The target is an archaeal transcription elongation factor. The site on it consisted of one face of a helix and the neighbouring cysteine-bearing loops, and the binder was an antibody Fv.

Target sequence: MGRRRKKIIKLPKKRVPTVFLCPSCGKEAIKVEIDRKSNTATVKCGSCGLTREVKIKSIYGEVDAYCMFIDSYYVSSEAPADESGEREG

Starting Fv: VH: QVQLVESGPEMRKPGESLKISCKTSGYTFTDSIIAWVRQLPGKGLQWMGIISPFSGIKRYHPSVQGHVTMSTDSSLTTAYLQWSSLKASDTGIYYCARMPFFGPEPFGFDSWGQGTLVTVSS VL: DIQLTQSPDSLAVSLGERATINCKSSQSLVDKYGGRNNLAWYQHKSGQPPKLLFFWASNRASGVSDRFSGSGSGTDFTLTIDNLQAEDVALYYCQHNLNGQFNFGQGTKLEIK

Predicted structure:
């Protein structure tokens, strides 16, 4: 760019969206969107349409929100009142 | 590299308390779920419960709900299984296992402890 | 509750032959969002902890021989062991982690004939 080759660069903190593995469909299509105003994260699979909202702490990043989502998906999921067949996703 | 090392064998009488441990190493403790799985005499593998070290959220199989307590200590990277009052029918082998969220085998129990024999008899 | 039933309960197979173990679930192991089958296979040898063989029905775990294969979908699944070796003597379990449940099948005992 310049003849001097010396650059003064003030780099902004860059945040690149991270895509995660979906535990339901198995595709790397999970995107996490954090809302700092409400301390929540919306987790969506762009492939299968799975959507969840999870509570987060103010210090959580996207990986932490994803771990909270996986916990919600496997550990805290409410057992259906009736185990006889049909379930709502 | 990934290791789950359980506490040694235990002998107890009915009504006694017991806490067994599962010390983990070689991975980030909070990036997985820990399961407790038992094998009672003459029976197959049965899941007892799942605990997340990340959130502290737990889920018990109905057959042990109210009978056992799971916990973790993240500073020691250790999971625990605890009885306040053992029964003779608790005699069996108790395994811990991890379900990782990342890596080549996500969402399967890819690493297991060696098993803890618990013997409960008069 | 999603139950898993294995068949047979036990089998004896000659060295070098094929062993076939079936697992049937009471409900589909594919949730409404995706096409992956939430089924795993484990090998449990005497004196050792269980070992993961397959996840998502057919995805081979690290260190599992090419002689093993997992197949099936929906409610019907199969574990196949080709060219049976003495070290394959074990109990075999199918398992799922769908709907907050982590149920195992009852197990299948594999012996050398």
């Amino acid at each position: 760019m310049g003849r001097r080759r010396k650059k003064i660069i003030k780099l902004p903190k860059k945040r690149v969206p991270t895509v995660f593995l979906c535990p339901s469909c198995g595709k790397e299509a999970i995107k996490v969107e954090i809302d700092r105003k409400s301390n929540t994260a919306t987790v969506k699979c762009g492939s299968c349409g799975l959507t969840r909202e999870v509570k987060i702490k103010s210090i959580y990043g996207e990986v932490d929100a994803y771990c909270m989502f996986i916990d919600s998906y496997y550990v805290s999921s409410e057992a259906p009142a009736d185990e006889s067949g049909e379930r709502e996703g | 590299q990934v290791q789950l090392v359980e506490s040694g064998p235990e002998m107890r009488k009915p009504g006694e308390s017991l806490k067994i441990s599962c010390k983990t190493s070689g991975y980030t403790f909070t990036d997985s779920i820990i399961a407790w799985v038992r094998q009672l005499p003459g029976k197959g593998l049965q899941w007892m419960g799942i605990i997340s070290p990340f959130s502290g959220i737990k889920r018990y199989h109905p057959s042990v709900q109210g009978h056992v307590t799971m916990s973790t200590d993240s500073s020691l990277t250790t999971a625990y299984l605890q009885w306040s009052s053992l029964k003779a029918s608790d005699t069996g082998i108790y395994y811990c296992a991890r379900m990782p969220f990342f890596g080549p085998e996500p969402f399967g129990f890819d690493s297991w402890g060696q098993g803890t024999l618990v013997t409960v008899s008069s | 509750d999603i139950q898993l039933t294995q068949s047979p309960d036990s089998l004896a197979v000659s060295l070098g032959e094929r062993a076939t173990i079936n697992c049937k679930s009471s409900q589909s192991l594919v949730d409404k969002y995706g096409g992956r089958n939430n089924l795993a296979w484990y090998q449990h040898k005497s004196g050792q902890p269980p070992k993961l063989l397959f996840f998502w029905a057919s995805n081979r775990a690290s260190g599992v021989s090419d002689r093993f294969s997992g197949s099936g979908s929906g409610t019907d699944f199969t574990l196949t062991i080709d060219n049976l070796q003495a070290e394959d003597v074990a109990l075999y379990y199918c398992q799922h982690n769908l709907n907050g449940q982590f149920n195992f099948g009852q197990g299948t005992k594999l012996e050398i004939k």

Every structure and outcome described here was computed, and none was measured. Binder residues are marked HC (heavy chain) or LC (light chain), unmarked residues belong to the target, and numbering runs sequentially along each chain.

At the start, the HC loops lay along the helix from Asp64 to Val75, LC CDR1 met the loop around Ser24, and both chains touched Tyr74. Each trial was built on the best design so far, called the reference, and compared with it.

Trial 1 was LC Gly34Leu, at a CDR1 glycine that only grazed Ser24 and Cys25. The result was a large predicted loss. The variant had no reliable pose, so its contacts could not be read. Possibly this turn has little room for a side chain, or needs a backbone shape that glycine adopts most easily.

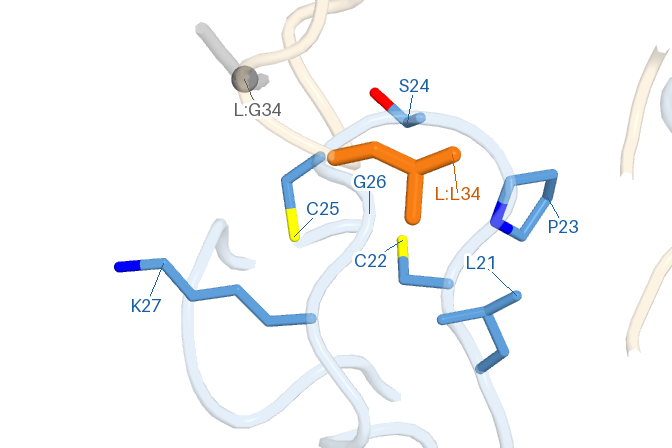
LC Gly34Leu laid onto the reference pose beside Ser24 and Cys25, with the old residue gray, the new one orange and the target blue. Only one of the repeated predictions is pictured each time, with dashes for its possible hydrogen bonds; the text counts only contacts that most of the models share.

In trial 2, LC Asn38Arg replaced a CDR1 residue in marginal contact with Pro23. This gave a predicted gain and became the reference. The arginine hydrogen-bonded to Tyr73 and lay against Tyr73 and Tyr74, while other LC residues picked up packing on Pro23 and Ser24. Its length probably let it reach tyrosines that asparagine could not, and its flat, charged tip suits aromatic neighbours.

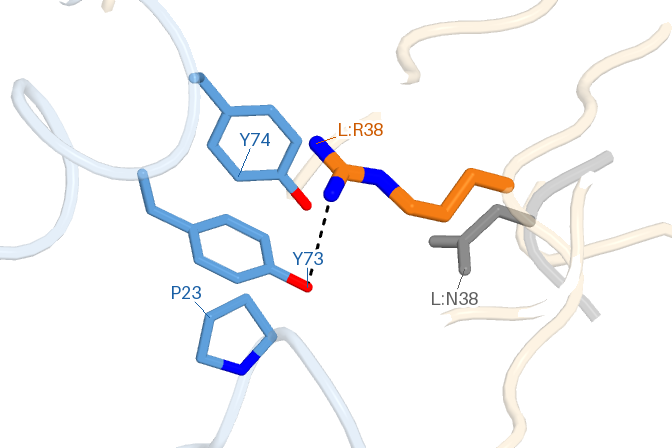
LC Asn38Arg with Pro23, Tyr73 and Tyr74.

Trial 3 combined HC Ile33Pro, HC Phe107His and LC Arg36Asn. The isoleucine had touched Val75, the phenylalanine had sat among Leu21, Pro23, Ile70 and Tyr74, and the arginine had hydrogen-bonded to the backbone of Ser24 and Cys25. A large predicted loss followed. The proline still reached Val75, but the other two new residues made no lasting contact and the pose shifted. Disturbing the nonpolar patch and the loop together may have been too much, though no single swap can be blamed.

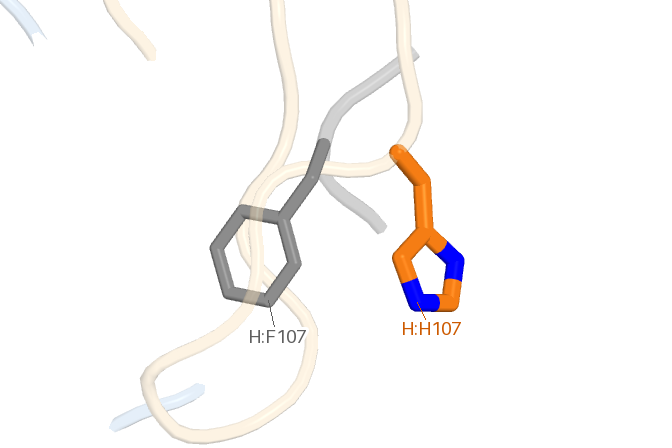
HC Phe107His with the old binder laid onto the new pose and no target residue near enough to draw.

Trial 4 made the swaps LC Lys32Ser, LC Tyr33Gly and LC Asn97Asp. The lysine had no regular partner, the tyrosine rested on Leu50, and the asparagine on Tyr74. Together they produced a predicted loss. The aspartate kept the Tyr74 contact, the serine stayed free, and the glycine merely brushed Ser24 and Cys48. Uncovering Leu50 or placing a charge beside Tyr74 could each have contributed.

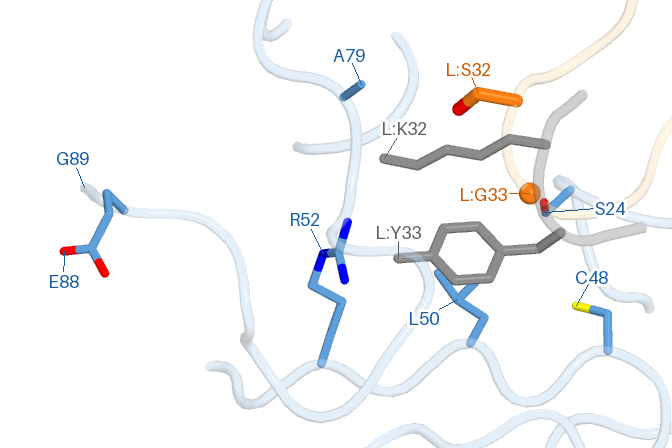
LC Tyr33Gly and LC Lys32Ser with Ser24, Cys48 and Leu50.

Trial 5 tested HC Ile33Met, at the CDR1 position touching Val75. It was a predicted gain and was carried forward. Methionine kept Val75 and also reached Asp71, although HC Ile50 came off Val75 and LC Arg38 stopped packing on Tyr73. A longer, unbranched side chain probably followed the helix surface better.

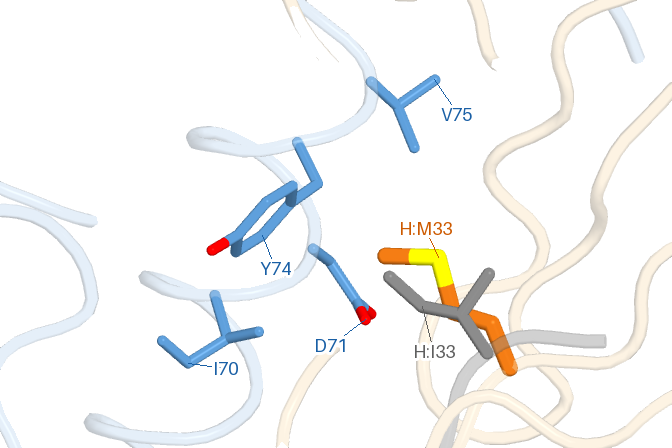
HC Ile33Met with Ile70, Asp71, Tyr74 and Val75.

Trial 6, HC Pro106Met, changed a CDR3 proline that lay against Leu21. The outcome was a predicted loss. Methionine touched both Leu21 and Ile70, but the pose moved, separating HC Phe107 from Ile70 and LC Arg38 from Tyr74 while other contacts formed. Proline's rigidity may have held the loop in a shape that served its neighbours.

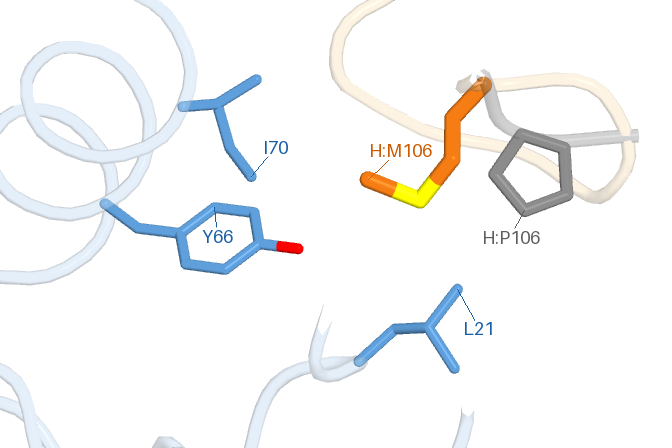
HC Pro106Met with Leu21, Tyr66 and Ile70.

Trial 7 brought together HC Pro53Ser, HC Phe101His and LC Tyr33Val. The proline had no consistent contact, the phenylalanine covered Cys67 and Ile70, and the tyrosine now touched Leu50 and Arg52. The set earned a predicted gain, and all three swaps entered the reference. Histidine preserved the old packing and added a hydrogen bond to Asp71, valine settled on Cys48 and Leu50, and serine remained out of contact. A ring that can also donate a hydrogen bond plausibly suits a nonpolar patch bordered by an aspartate, but its share of the gain was not isolated.

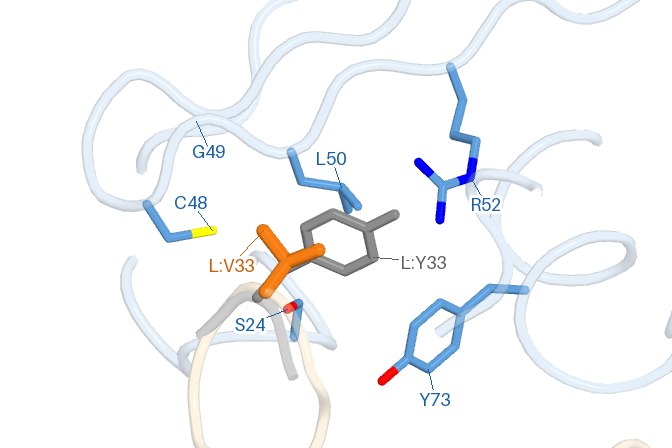
LC Tyr33Val with Cys48, Gly49, Leu50 and Arg52.

In trial 8, HC Arg59Ser shortened a CDR2 residue that only skimmed Val75. The prediction was essentially unchanged, and the reference stayed. Serine was just as peripheral, suggesting that neither length nor charge mattered much here.

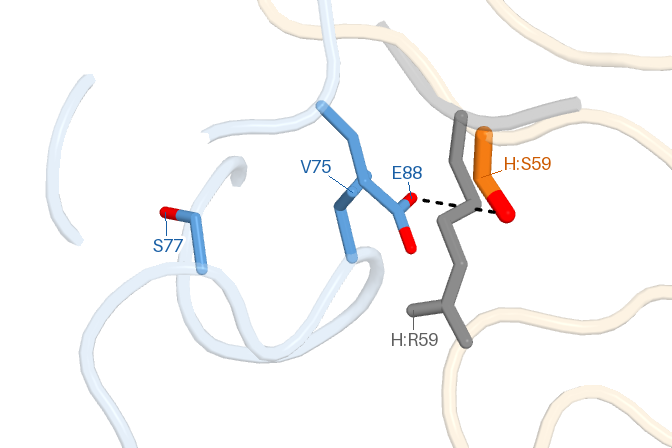
HC Arg59Ser with Val75, Ser77 and Glu88.

Trial 9 comprised HC His101Trp, HC Phe107Leu and LC Asp31Asn. The histidine had engaged Cys67, Ile70 and Asp71, the phenylalanine had touched Leu21, Pro23 and Tyr74, and the aspartate had hydrogen-bonded to Ser24 and Tyr73. The predicted loss was large. The Fv took a different pose, with tryptophan against Arg4, Ile70 and Tyr74 and the other two residues disengaged. The bulkier ring may not have fitted the original site, or neutralising the aspartate may have weakened its bridge between target loop and helix.

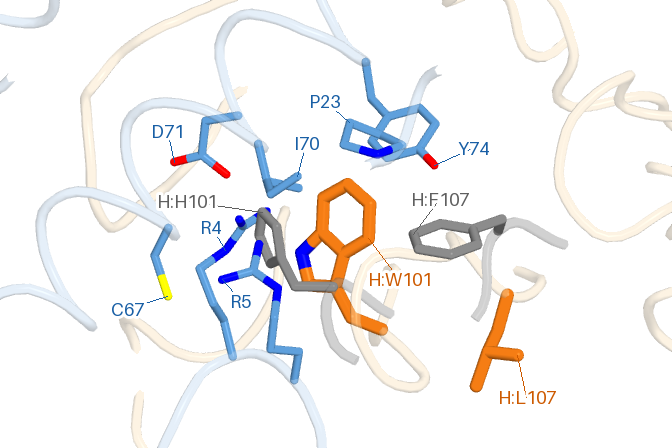
HC His101Trp and HC Phe107Leu with Arg4, Pro23, Ile70, Asp71 and Tyr74.

Trial 10 was HC Phe102Lys, where the CDR3 ring had spanned Val63, Tyr66 and Cys67. It brought neither a predicted gain nor a loss and was not kept. Lysine retained only Tyr66, so the contacts do not readily explain the tolerance.

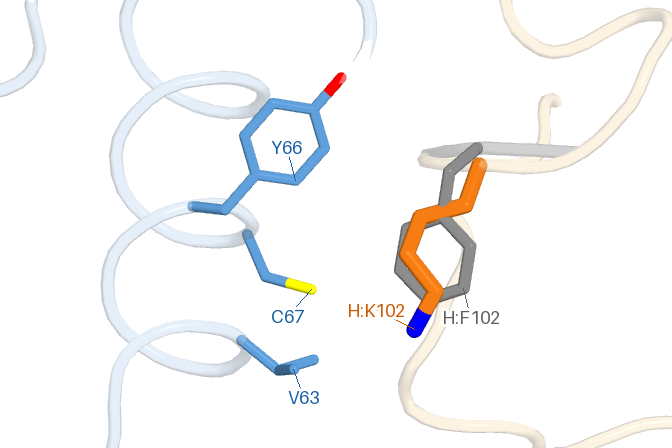
HC Phe102Lys with Val63, Tyr66 and Cys67.

Trial 11, LC Gly100Phe, put a ring on a CDR3 glycine that hardly reached Tyr74 and Val75. Predicted binding stayed level, leaving the reference in place. The phenylalanine lay along Tyr73 through Ser76. Extra contact at the end of the helix apparently offered little net benefit.

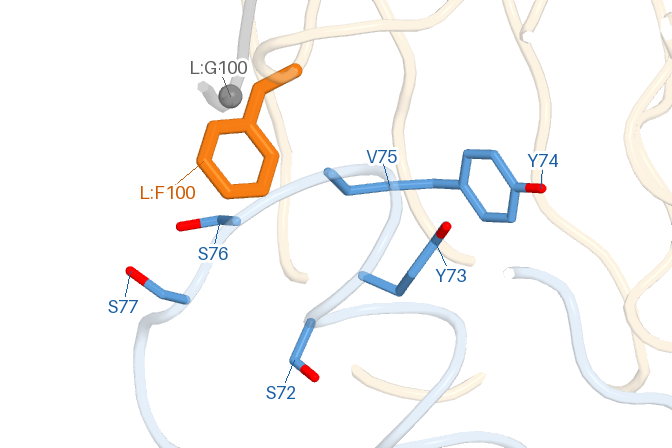
LC Gly100Phe with Tyr73, Tyr74, Val75 and Ser76.

Trial 12 joined HC Phe107Ser, LC Arg36Lys and LC Phe102Tyr. Both phenylalanines had touched Tyr74, the HC one also Leu21 and Pro23, while the arginine held Ser24 and Cys25. This ended in a large predicted loss. The tyrosine hydrogen-bonded to the Tyr74 backbone, but serine and lysine found no stable partners and the pose shifted. As in trial 3, a polar residue at HC 107 came with a change at LC 36. It is a plausible culprit on that nonpolar patch, though an unproven one.

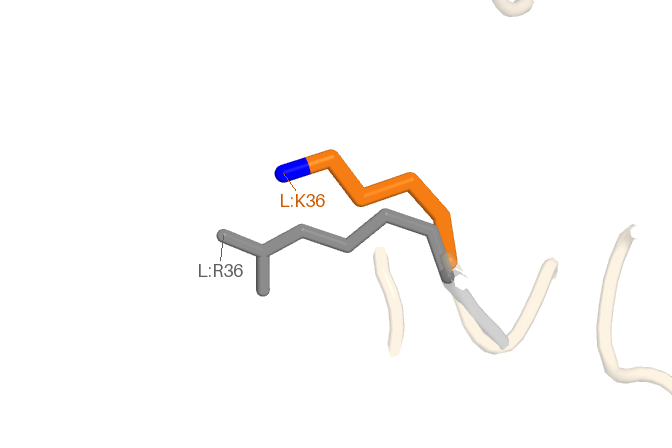
LC Arg36Lys with the old binder laid onto the new pose and no target residue within drawing range.

Trial 13 made LC Arg36Thr alone, at the same contact with Ser24 and Cys25. The prediction barely moved, and arginine was retained. Threonine packed on both residues and hydrogen-bonded to the backbone of Pro23 and Ser24. The position therefore seemed to depend more on engaging the target backbone than on positive charge.

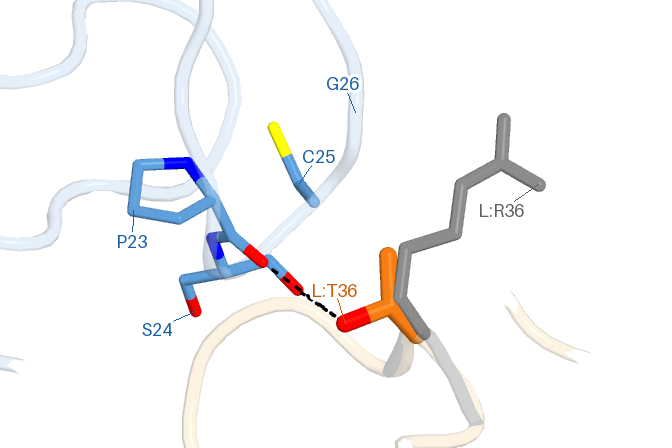
LC Arg36Thr with Pro23, Ser24, Cys25 and Gly26.

Trial 14 introduced HC Phe54Leu, HC Ser55Tyr and LC Asp31Phe. The phenylalanine had covered Tyr60, Asp64, Cys67 and Met68, the serine had touched Met68 and hydrogen-bonded to Asp71, and the aspartate had bonded to Ser24 and Tyr73. A large predicted loss resulted, with no dependable pose to inspect. Replacing two small hydrogen-bonding residues with rings could have crowded the interface, and leucine may have covered the helix less well.

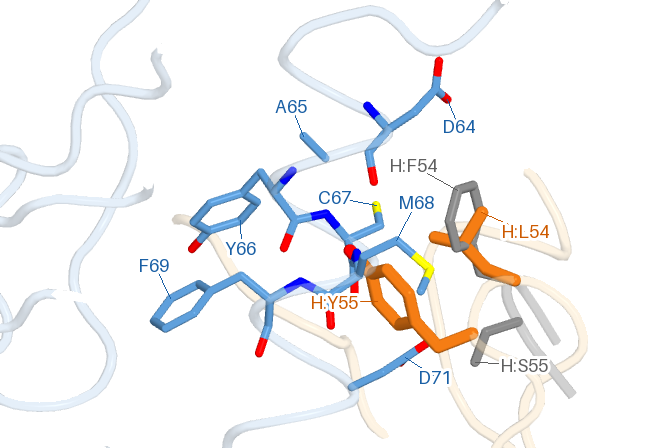
HC Ser55Tyr and HC Phe54Leu laid onto the reference pose near Asp64, Cys67, Met68 and Asp71.

In trial 15, HC Ile57His altered a CDR2 residue resting on Val75. It was predicted to be about neutral and was not adopted. Histidine made only glancing contact with Met68 and Val75, which suggests the original packing contributed little.

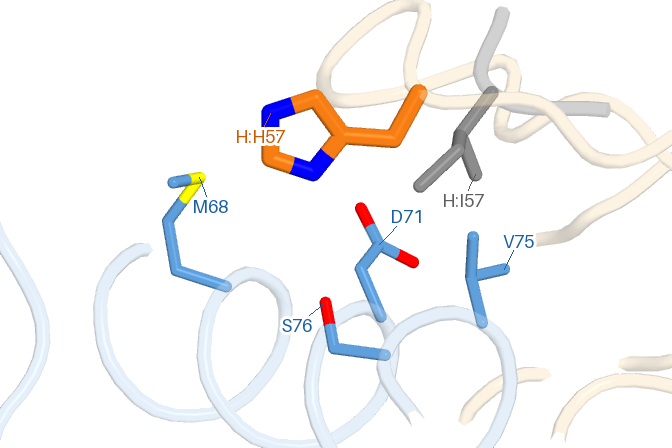
HC Ile57His with Met68, Asp71 and Val75.

Trial 16 tested HC Gly103Ala, at a CDR3 glycine just within reach of Leu21. No clear predicted gain or loss emerged, so glycine stayed. The methyl group packed against Leu21, but was perhaps too small an addition to matter.

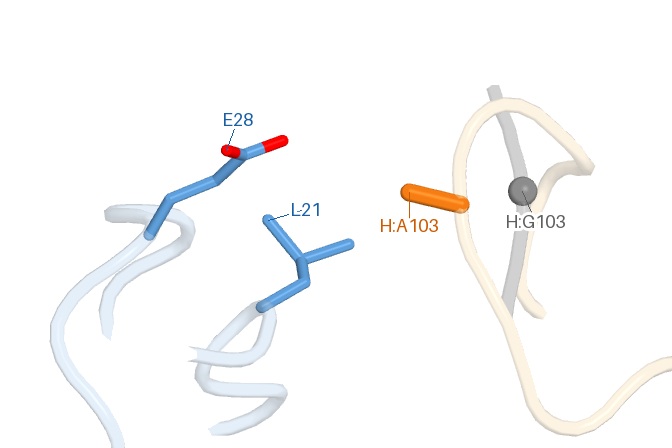
HC Gly103Ala with Leu21 and Glu28.

Trial 17 combined HC Arg59Met, LC Gly34Val and LC Gly100Asn. The arginine had skimmed Val75, LC Gly100 had grazed Tyr74 and Val75, and the LC Gly34 backbone now hydrogen-bonded to Ser24. The variant showed a predicted loss. Methionine packed on Val75, and asparagine bonded to Ser76 and the Tyr74 backbone. Valine, however, touched Cys48 in place of the Ser24 bond, and its loop neighbours lost packing on Leu50 and Ser24. Given trial 1, losing LC Gly34 is the likeliest cause.

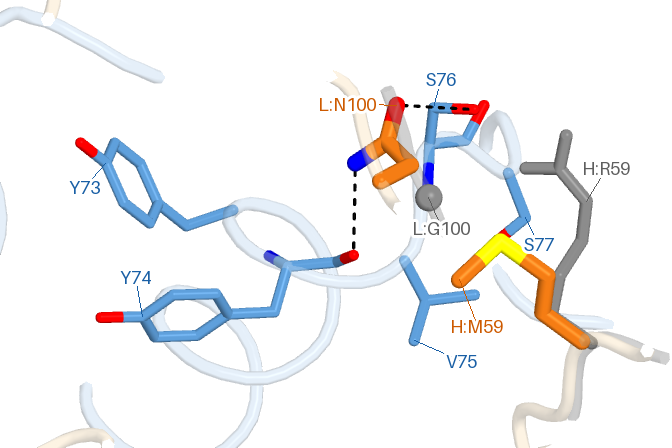
LC Gly100Asn and HC Arg59Met with Tyr74, Val75 and Ser76.

Trial 18 was HC Phe107Pro, removing the ring that met Leu21, Pro23 and Tyr74. Predicted binding was about the same, and the reference stood. Proline kept only Tyr74, so an aromatic ring was evidently not essential. Histidine, leucine and serine had all lost contact here, but each came with other swaps that may have been responsible.

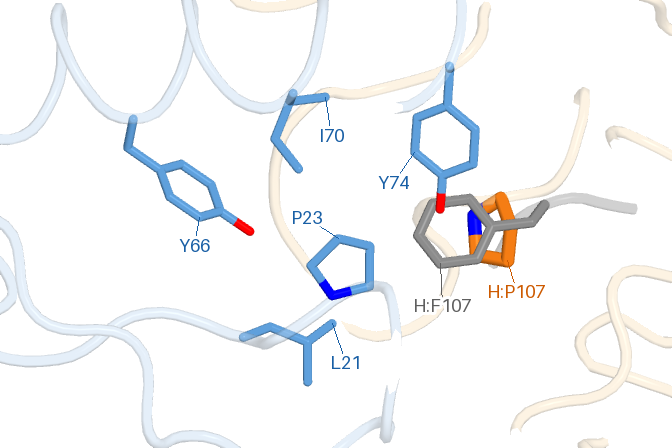
HC Phe107Pro with Leu21, Pro23, Ile70 and Tyr74.

The best design overall was the one from trial 7, a large predicted gain over the start with a confidently modelled interface. It carried HC Ile33Met, HC Pro53Ser, HC Phe101His, LC Tyr33Val and LC Asn38Arg.

Final Fv: VH: QVQLVESGPEMRKPGESLKISCKTSGYTFTDSMIAWVRQLPGKGLQWMGIISSFSGIKRYHPSVQGHVTMSTDSSLTTAYLQWSSLKASDTGIYYCARMPHFGPEPFGFDSWGQGTLVTVSS VL: DIQLTQSPDSLAVSLGERATINCKSSQSLVDKVGGRNRLAWYQHKSGQPPKLLFFWASNRASGVSDRFSGSGSGTDFTLTIDNLQAEDVALYYCQHNLNGQFNFGQGTKLEIK

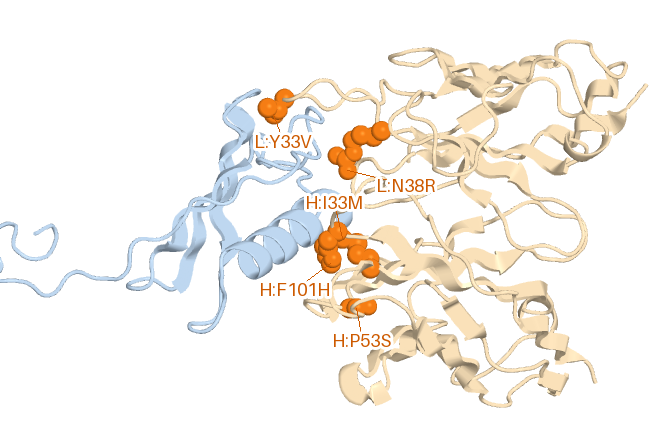
The final complex, with the target pale blue, the binder pale orange and the side chains that differ from the start as orange spheres.

On the helix, the predictions favor nonpolar packing combined with hydrogen bonds to Asp71. HC Ser52, HC Ser55 and HC His101 supplied those bonds, HC Phe54 covered Cys67 and Met68, and both chains enclosed Tyr74. The best-supported individual choices are long side chains that reach this helix: methionine at HC 33, and arginine at LC 38 against Tyr73. At the target's loops, they favor keeping LC Asp31 between Ser24 and Tyr73, glycine at LC 34, a nonpolar side chain at LC 33 over Leu50, and proline at HC 106 beside Leu21.

The predictions argue against bulk at LC 34 and against replacing several central contacts at once, particularly when polar residues land on the nonpolar patch or large rings displace small hydrogen-bonding groups. HC 57, 59, 102, 103 and 107 and LC 36 and 100 each tolerated a single swap without benefit, and simply adding contacts was not enough for a predicted gain.